# Side chains at the interface of a minibinder and a bacterial carbohydrate-binding protein

The target is a bacterial carbohydrate-binding protein, or possibly one domain of it.

Target sequence: MRKKLIARDMKAESDNEESWLDLENLVQVEMSSEDEAYPIESALAAGTGPGWRAAEAGEQTLRLLFDQPQRIELIRLLFQVDDQERTQQFTLRWSPDGGATYHEIARQQYNFSAPDATQELETFRVDFDGVTALELQIIPDISGGNARASLARWAVA

The site centres on a target strand running from R107 through Q108, Q109 and Y110 to N111. Nearby are the strand residues T87 and E122 and the loop residues A117, I142 and S143.

Starting sequence of the 70-residue minibinder: GRLLRFGDSQFFELERDEISVVELNSGEPVYYEFVADDTVVFYDADGNEVARVYLDGHRARILYYSERYQ

Predicted starting complex, target first:
């Protein structure tokens, strides 16, 4: 007699604020720059803070270095840009080996154009085990110029 | 149209003609075409697929991007 159990679809959306990792207590952060008025804690903590902002124009790198390897099933990024029309690119990567090698999760561009397109919300449903690091590389304007990168929210579960 | 960069190219505006060309800073040509209304494929000079991009409103998601150009 043949029997088959079918797996339940795990892509259903839930109340994500209650399932998020408490990143401030789980990670050390590396970053290429930080505006003191817009610290990375403002992007990692739950709440309504203004988020992180770079202190320097151009490409920035943010890394979350987990104190212990994590199983990760969900990554959410929120960008809020309302100053000038620009095309932003980000690349999101993870490392199983303390940052020695990285695997690309996503590479994506977004055209910000106030007032109609000022928010980019991305949700990545993944199935990674043993994650030691996440890396976010942001090019705030792929055409160049003096734009500074910002990140309103980075949440992980 | 949408402005893009491929590799170290200058910015270019996507054209929906049959096949278009983008020149890298090295002088290497890269070709592209729409394979669907929302999907663009990039080729090297030998005709190998080197990138694939999905367009969705303001978003351009890079589905594949050869390490050769990263």
């Amino acid at each position: 007699m043949r029997k088959k159990l079918i797996a339940r679809d795990m892509k259903a959306e839930s109340d994500n604020e209650e399932s998020w990792l408490d990143l401030e207590n789980l990670v050390q952060v590396e970053m290429s720059s930080e505006d003191e008025a817009y610290p990375i804690e403002s992007a990692l903590a739950a709440g309504t803070g203004p988020g992180w902002r770079a202190a320097e124009a151009g490409e920035q790198t943010l890394r979350l270095l987990f104190d212990q390897p994590q199983r990760i099933e969900l990554i959410r990024l929120l960008f809020q840009v309302d100053d000038q029309e620009r095309t932003q690119q980000f690349t999101l990567r993870w490392s199983p080996d303390g940052g020695a090698t990285y695997h690309e999760i996503a590479r994506q561009q977004y055209n910000f154009s106030a007032p109609d397109a000022t928010q980019e919300l991305e949700t990545f449903r993944v199935d990674f085990d043993g994650v030691t690091a996440l890396e976010l590389q942001i090019i705030p304007d792929i055409s160049g110029g003096n734009a500074r990168a910002s990140l309103a929210r980075w949440a992980v579960a | 149209g949408r402005l893009l960069r491929f590799g170290d190219s200058q910015f270019f505006e996507l054209e929906r003609d049959e096949i278009s060309v983008v020149e890298l800073n090295s002088g290497e040509p890269v070709y592209y075409e729409f394979v669907a209304d929302d999907t663009v494929v990039f080729y090297d000079a030998d005709g190998n697929e080197v990138a694939r991009v999905y367009l969705d409103g303001h978003r351009a998601r890079i589905l594949y991007y050869s390490e050769r150009y990263q």

The binder's fifth strand pairs with the central target strand. Its A60 and I62 form backbone hydrogen bonds with the target's Q109 and R107, while H58, in the preceding loop, does the same with N111. Every structure and binding outcome described here is computed, not measured. Each step makes substitutions in the best design so far and is compared with it.

## Arginines in the N-terminal loop and fifth strand

Step 1. Carrying R5P/R59L, the binder is predicted to attach far less firmly. Beforehand, its loop residue R5 hydrogen-bonds to the backbone of the target's I142, while R59 lies against Q108, Y110 and E122 and forms a salt bridge with E122. Proline cannot donate that hydrogen bond, and leucine has no charge to offer the glutamate. The variant cannot be placed reliably, and this step alone does not separate the two effects.

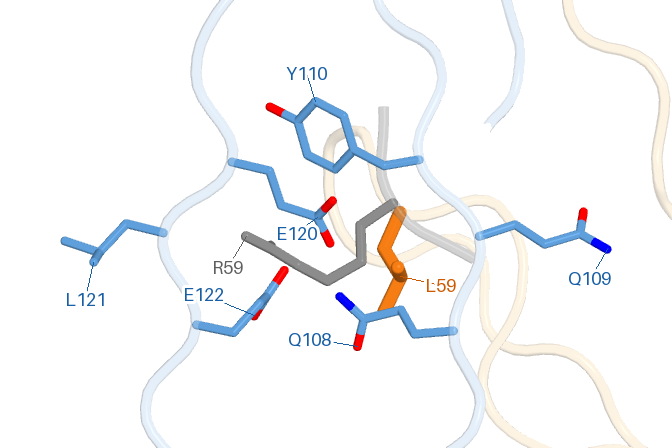
R59L overlaid on the earlier pose, with the old side chain in gray, the new one in orange and target residues, including Q108, Y110 and E122, in blue. Each close-up shows one of several predicted models, with close polar atoms joined by dashes; the description keeps to bonds found in a majority of the models.

Step 2. The R5P variant roughly keeps its predicted affinity. The bond to the target's I142 disappears and the binder shifts: its F11 leaves S143 and gains contact with Q109, while its F12 meets N111. Since proline alone is tolerated, R59L is the likely cause of the previous loss. The starting design stays.

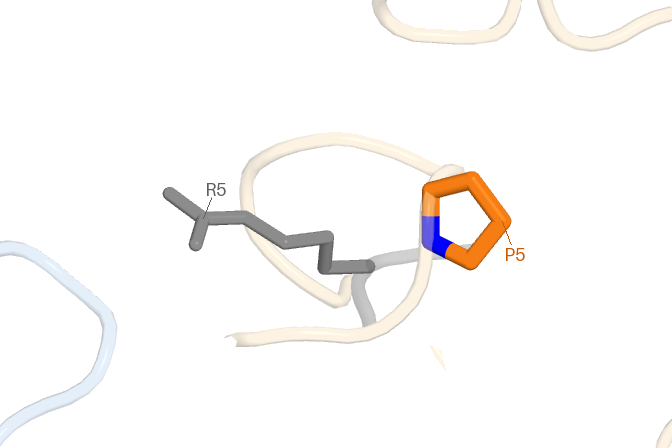
R5P, with the old binder overlaid on the new pose and no target residue near enough to draw.

Step 3. Against the target, the R59Y variant is expected to perform far worse than the starting design. No dependable pose emerges. Tyrosine offers a broad surface and a hydroxyl but, like leucine, cannot form a salt bridge with the target's E122, which suggests that this position needs more than bulk.

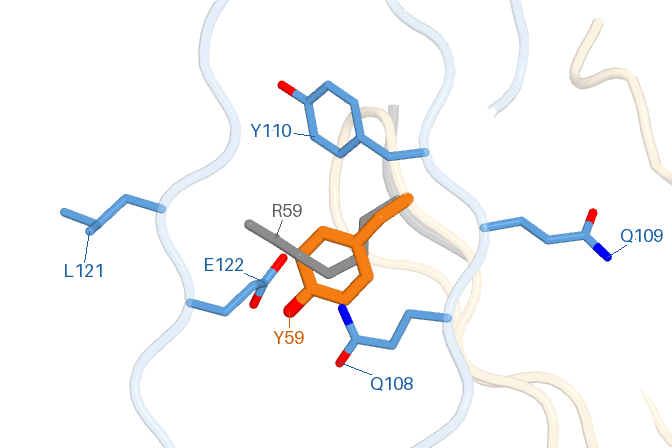
R59Y beside the target's Q108, Y110 and E122.

Step 4. All told, the L4K/R61E variant is predicted to bind far more weakly. The original L4 only grazes the target's Q109, whereas R61 rests against Q108, hydrogen-bonds to it and pairs with E122. A glutamate here plausibly repels E122, although the variant's placement is uncertain and L4K may contribute.

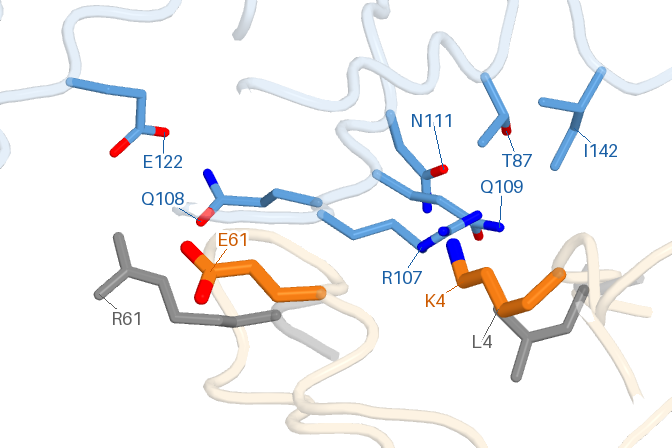
L4K/R61E overlaid on the earlier pose, with target residues including Q108, Q109 and E122.

## Along the target strand from R107 to N111

Step 5. With L4T/I62F, the binder is expected to attach far more firmly. T4 makes a hydrogen bond to the target's Q109 that leucine could not. F62 retains the backbone bond and packing with R107 and also reaches Q109, although the binder's R5 loses its bond to I142. A flat ring suits the long side chains of arginine and glutamine, but either substitution could account for the gain. Both are carried forward.

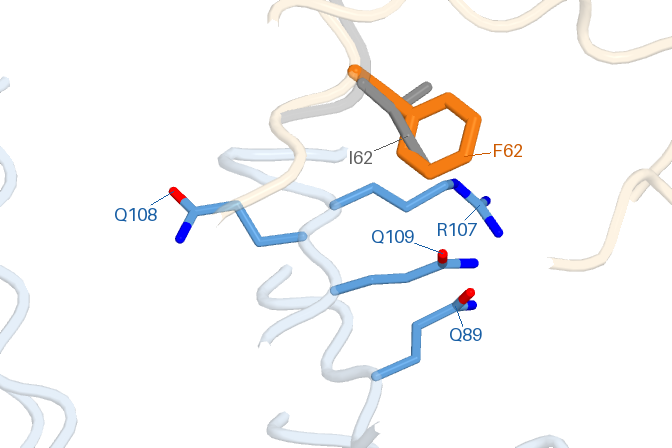
I62F among the target's Q89, R107, Q108 and Q109.

Step 6. The R5V/H58Y variant loses much of its predicted affinity. R5 is by now only in glancing contact with the target, as is the valine replacing it. Y58 preserves histidine's packing against the target's Y110, N111 and A117, along with the backbone pairing, but lacks its additional hydrogen bond to the N111 backbone. Histidine's ring nitrogen may be placed for that bond in a way tyrosine's distant hydroxyl is not. The binder's T4 gains contacts with Q109 and I142, yet the pair is dropped, with neither substitution tested alone.

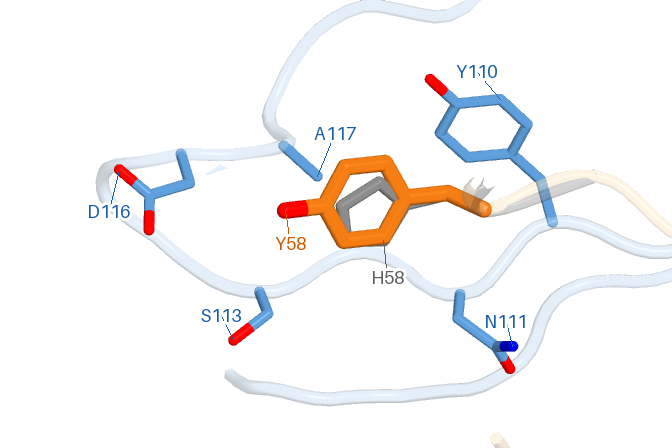
H58Y near the target's Y110, N111 and A117.

## The N-terminal loops and the third strand

Step 7. In the predictions, R2F/T4L/Q10R performs better than the best design so far. F2, like the arginine before it, only brushes the target's N111. Restoring L4 gives up the hydrogen bond to Q109, and position 10 has no lasting target contact in either form. The neighbouring L3 gains a backbone hydrogen bond to N111, so the loop may sit more favorably, but the substituted residues' own contacts do not explain the gain. All three are kept.

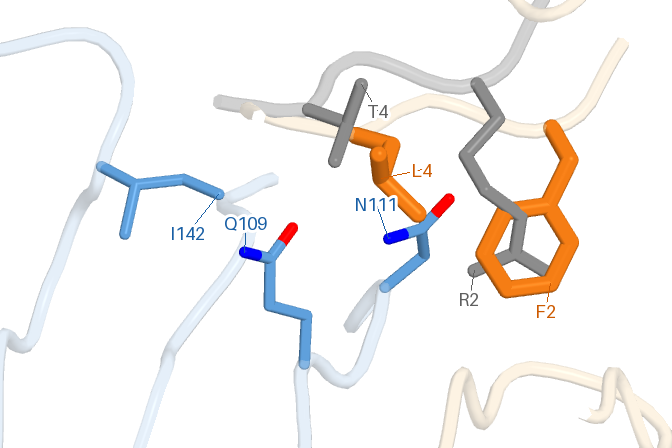
R2F and T4L with the target's Q109, N111 and I142.

Step 8. Overall, the T39E variant is computed to bind about as strongly as before. Position 39 lies in the binder's third strand, where neither threonine nor glutamate steadily touches the target. The added charge seems to matter little there, and the substitution is not retained.

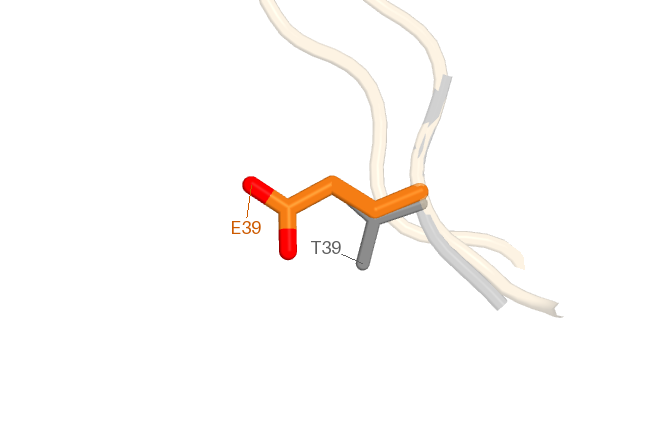
T39E, with no target residue close enough to show.

Step 9. Carrying L4F, the binder is predicted to hold the target more firmly. Leucine only skims the target's Q109 and I142, whereas phenylalanine packs against Q109. The larger ring probably fills space beside the glutamine that leucine leaves open. Here the gain belongs to a single substitution, and F4 joins the best design so far.

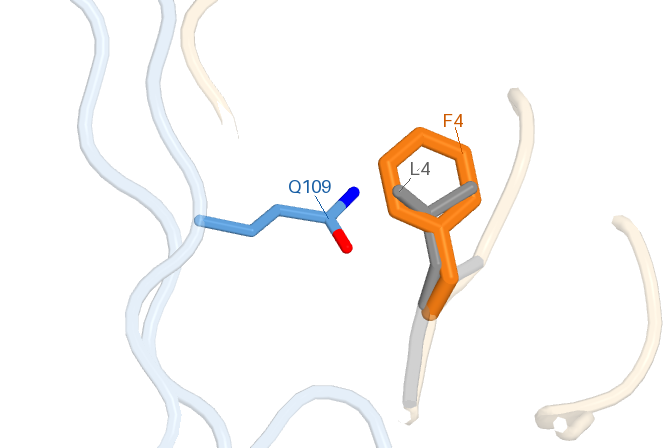
L4F next to the target's Q109.

## The fifth strand and the loops around it

Step 10. The F11M/F62Q/Y65Q variant suffers a large loss of predicted affinity. In the binder's loop, M11 touches the same target residues as F11: T87, I142 and S143. On the strand, Q62 keeps the backbone bond and packing with R107, but Q65 scarcely reaches that arginine, against which tyrosine had rested. The binder's R61 gains contact with F124. Removing the aromatic rings probably thins the packing even where contacts persist, though the share of each is unknown.

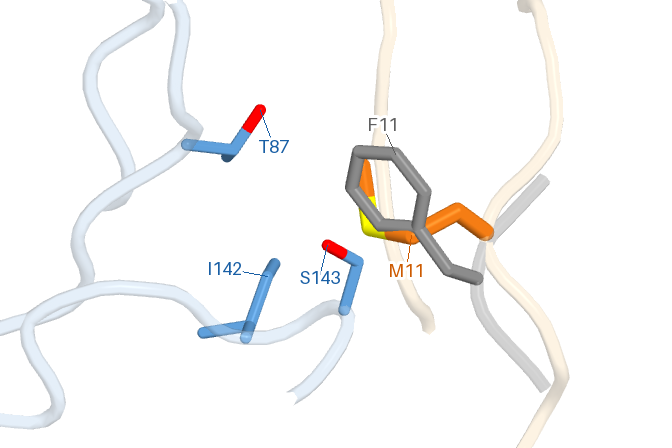
F11M against the target's T87, I142 and S143.

Step 11. Against the target, H58Q/R59L/R61W is expected to fare far worse than the best design so far. It removes both arginines that pair with the target's E122 and the histidine that bonds to N111, and no reliable pose results. This fits the earlier losses at position 59 without showing what H58Q or R61W would do alone.

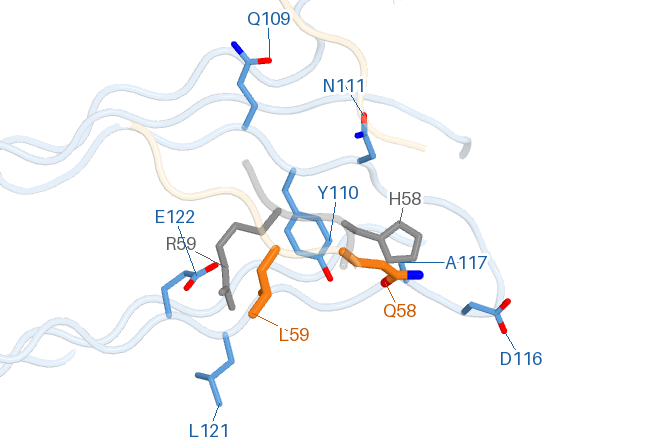
H58Q and R59L overlaid on the earlier pose, near the target's Y110, N111, A117 and E122.

Step 12. Taken together, L3Q/R61K/F62Q makes modelled binding far weaker. Q3 keeps the bond to the target's N111, which uses the binder's backbone. K61 still lies against Q108 but loses the hydrogen bond to it and the salt bridge with E122, while Q62 retains its R107 contacts. Elsewhere in the binder, F2 settles against N111 and R59 loses touch with Q108. F62Q also appears in step 10, making the missing ring a suspect, though an unproven one.

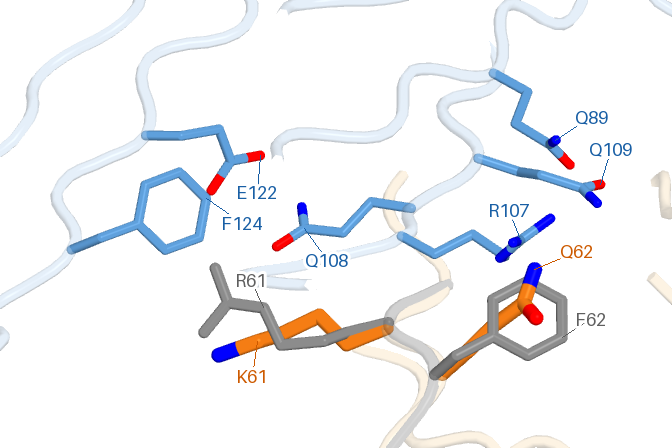
R61K and F62Q with target residues including R107, Q108, Q109 and E122.

Step 13. With F2S/H58Y/R59Q, the binder is predicted to attach far less firmly. S2 remains at the margin of the target's N111, and Y58 again lacks histidine's extra bond to that residue's backbone. Q59 still lies against Q108 and Y110 but replaces the E122 salt bridge with a hydrogen bond. The binder's L3 also loses its bond to N111, and F11 its contact with T87. Weakened polar interactions at positions 58 and 59 are a plausible cause, consistent with steps 3 and 6.

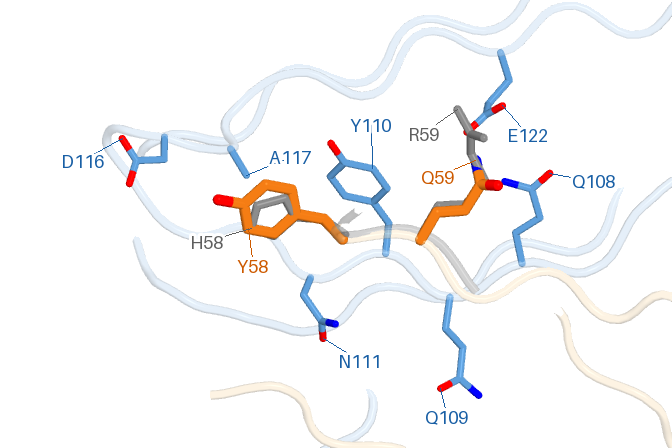
H58Y and R59Q beside the target's Q108, Y110, N111 and E122.

Step 14. The R61K variant keeps about the same computed affinity. As in step 12, lysine touches the target's Q108 without the hydrogen bond or the E122 salt bridge, and the binder's R59 loses its Q108 contact. These interactions therefore appear dispensable, at least while position 61 stays positive, and the loss in step 12 more likely involves F62Q or L3Q. R61 is retained.

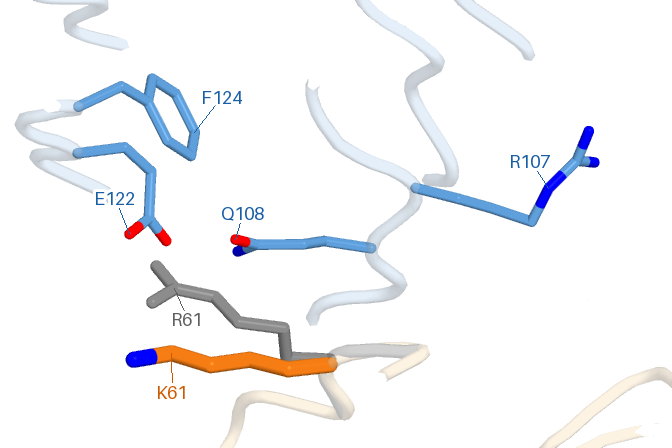
R61K among the target's R107, Q108, E122 and F124.

## Residues facing the target's Q109 and I142

Step 15. The F4N/F11T variant is predicted to perform far worse than the best design so far. N4 loses phenylalanine's packing against the target's Q109, and T11 leaves the T87, I142 and S143 patch, only grazing N111. The binder shifts, and its L3 and R5 lose their hydrogen bonds to the target. New contacts from L3 to Q109 and from Y65 to E104 do not appear to compensate. Small polar side chains probably cannot seat these loops as the rings do.

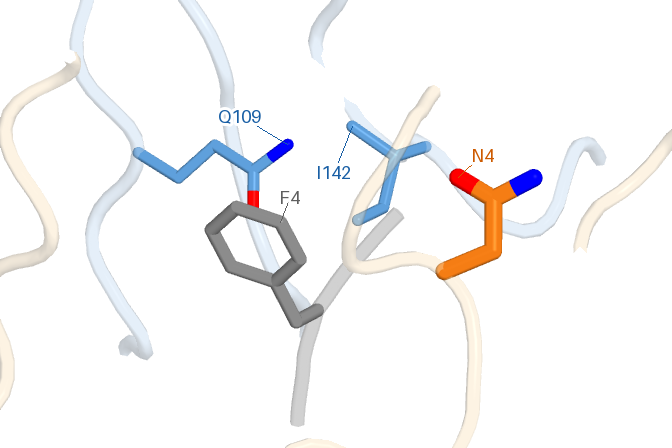
F4N with the target's Q109 and I142.

Step 16. All told, F4S/H58D/A60S is expected to bind far more weakly. The binder adopts a different pose, in which S4 lightly touches the target's I6 and neither D58 nor S60 holds a steady contact. Their backbone pairing with N111 and Q109 is gone. Serine and aspartate can make the same backbone bonds as the residues they replace, so the side-chain changes presumably undermine the arrangement as a whole.

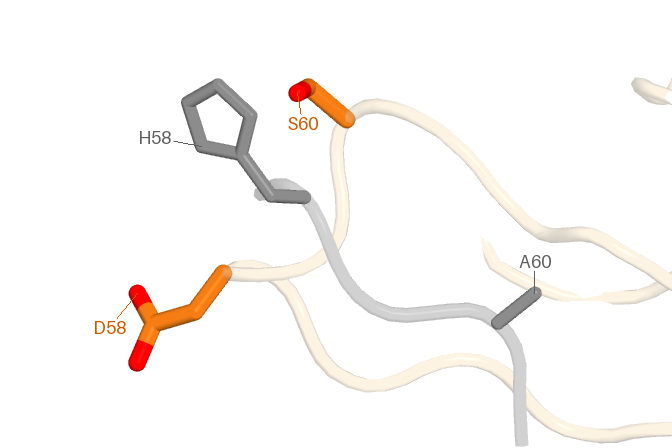
H58D and A60S, with the old binder overlaid on the new pose and no target residue near enough to draw.

## The whole interface

The best design overall comes from step 9. It differs from the start by R2F/L4F/Q10R/I62F and is predicted to bind far more strongly, with a confidently modelled interface.

Final sequence: GFLFRFGDSRFFELERDEISVVELNSGEPVYYEFVADDTVVFYDADGNEVARVYLDGHRARFLYYSERYQ

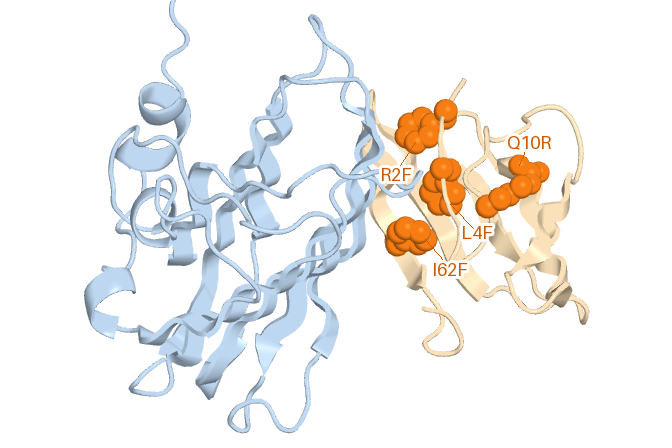
The final complex, with the target in pale blue, the binder in pale orange and the side chains that differ from the start as orange spheres.

The predictions favor a binder whose positions 58, 60 and 62 pair through the backbone with the target's N111, Q109 and R107. Along this stretch, the clearest preference is for arginine at 59, facing the target's E122: every variant with a neutral replacement fares far worse. Histidine at 58 also appears preferred, although it is only ever replaced alongside other residues, as is alanine at 60. Position 61 accepts arginine or lysine, while variants containing glutamate or tryptophan there do poorly.

Around this core, the predictions favor aromatic side chains: F4 against the target's Q109, F11 against T87, I142 and S143, and F62 and Y65 against R107. Only F4 is supported by an isolated substitution. Binder position 39 tolerates glutamate, and position 5 tolerates proline in the starting design. The changes to avoid, by these predictions, are removing the charge at 59, placing an acid near the target's E122, and exchanging the interface's aromatic rings for smaller polar side chains.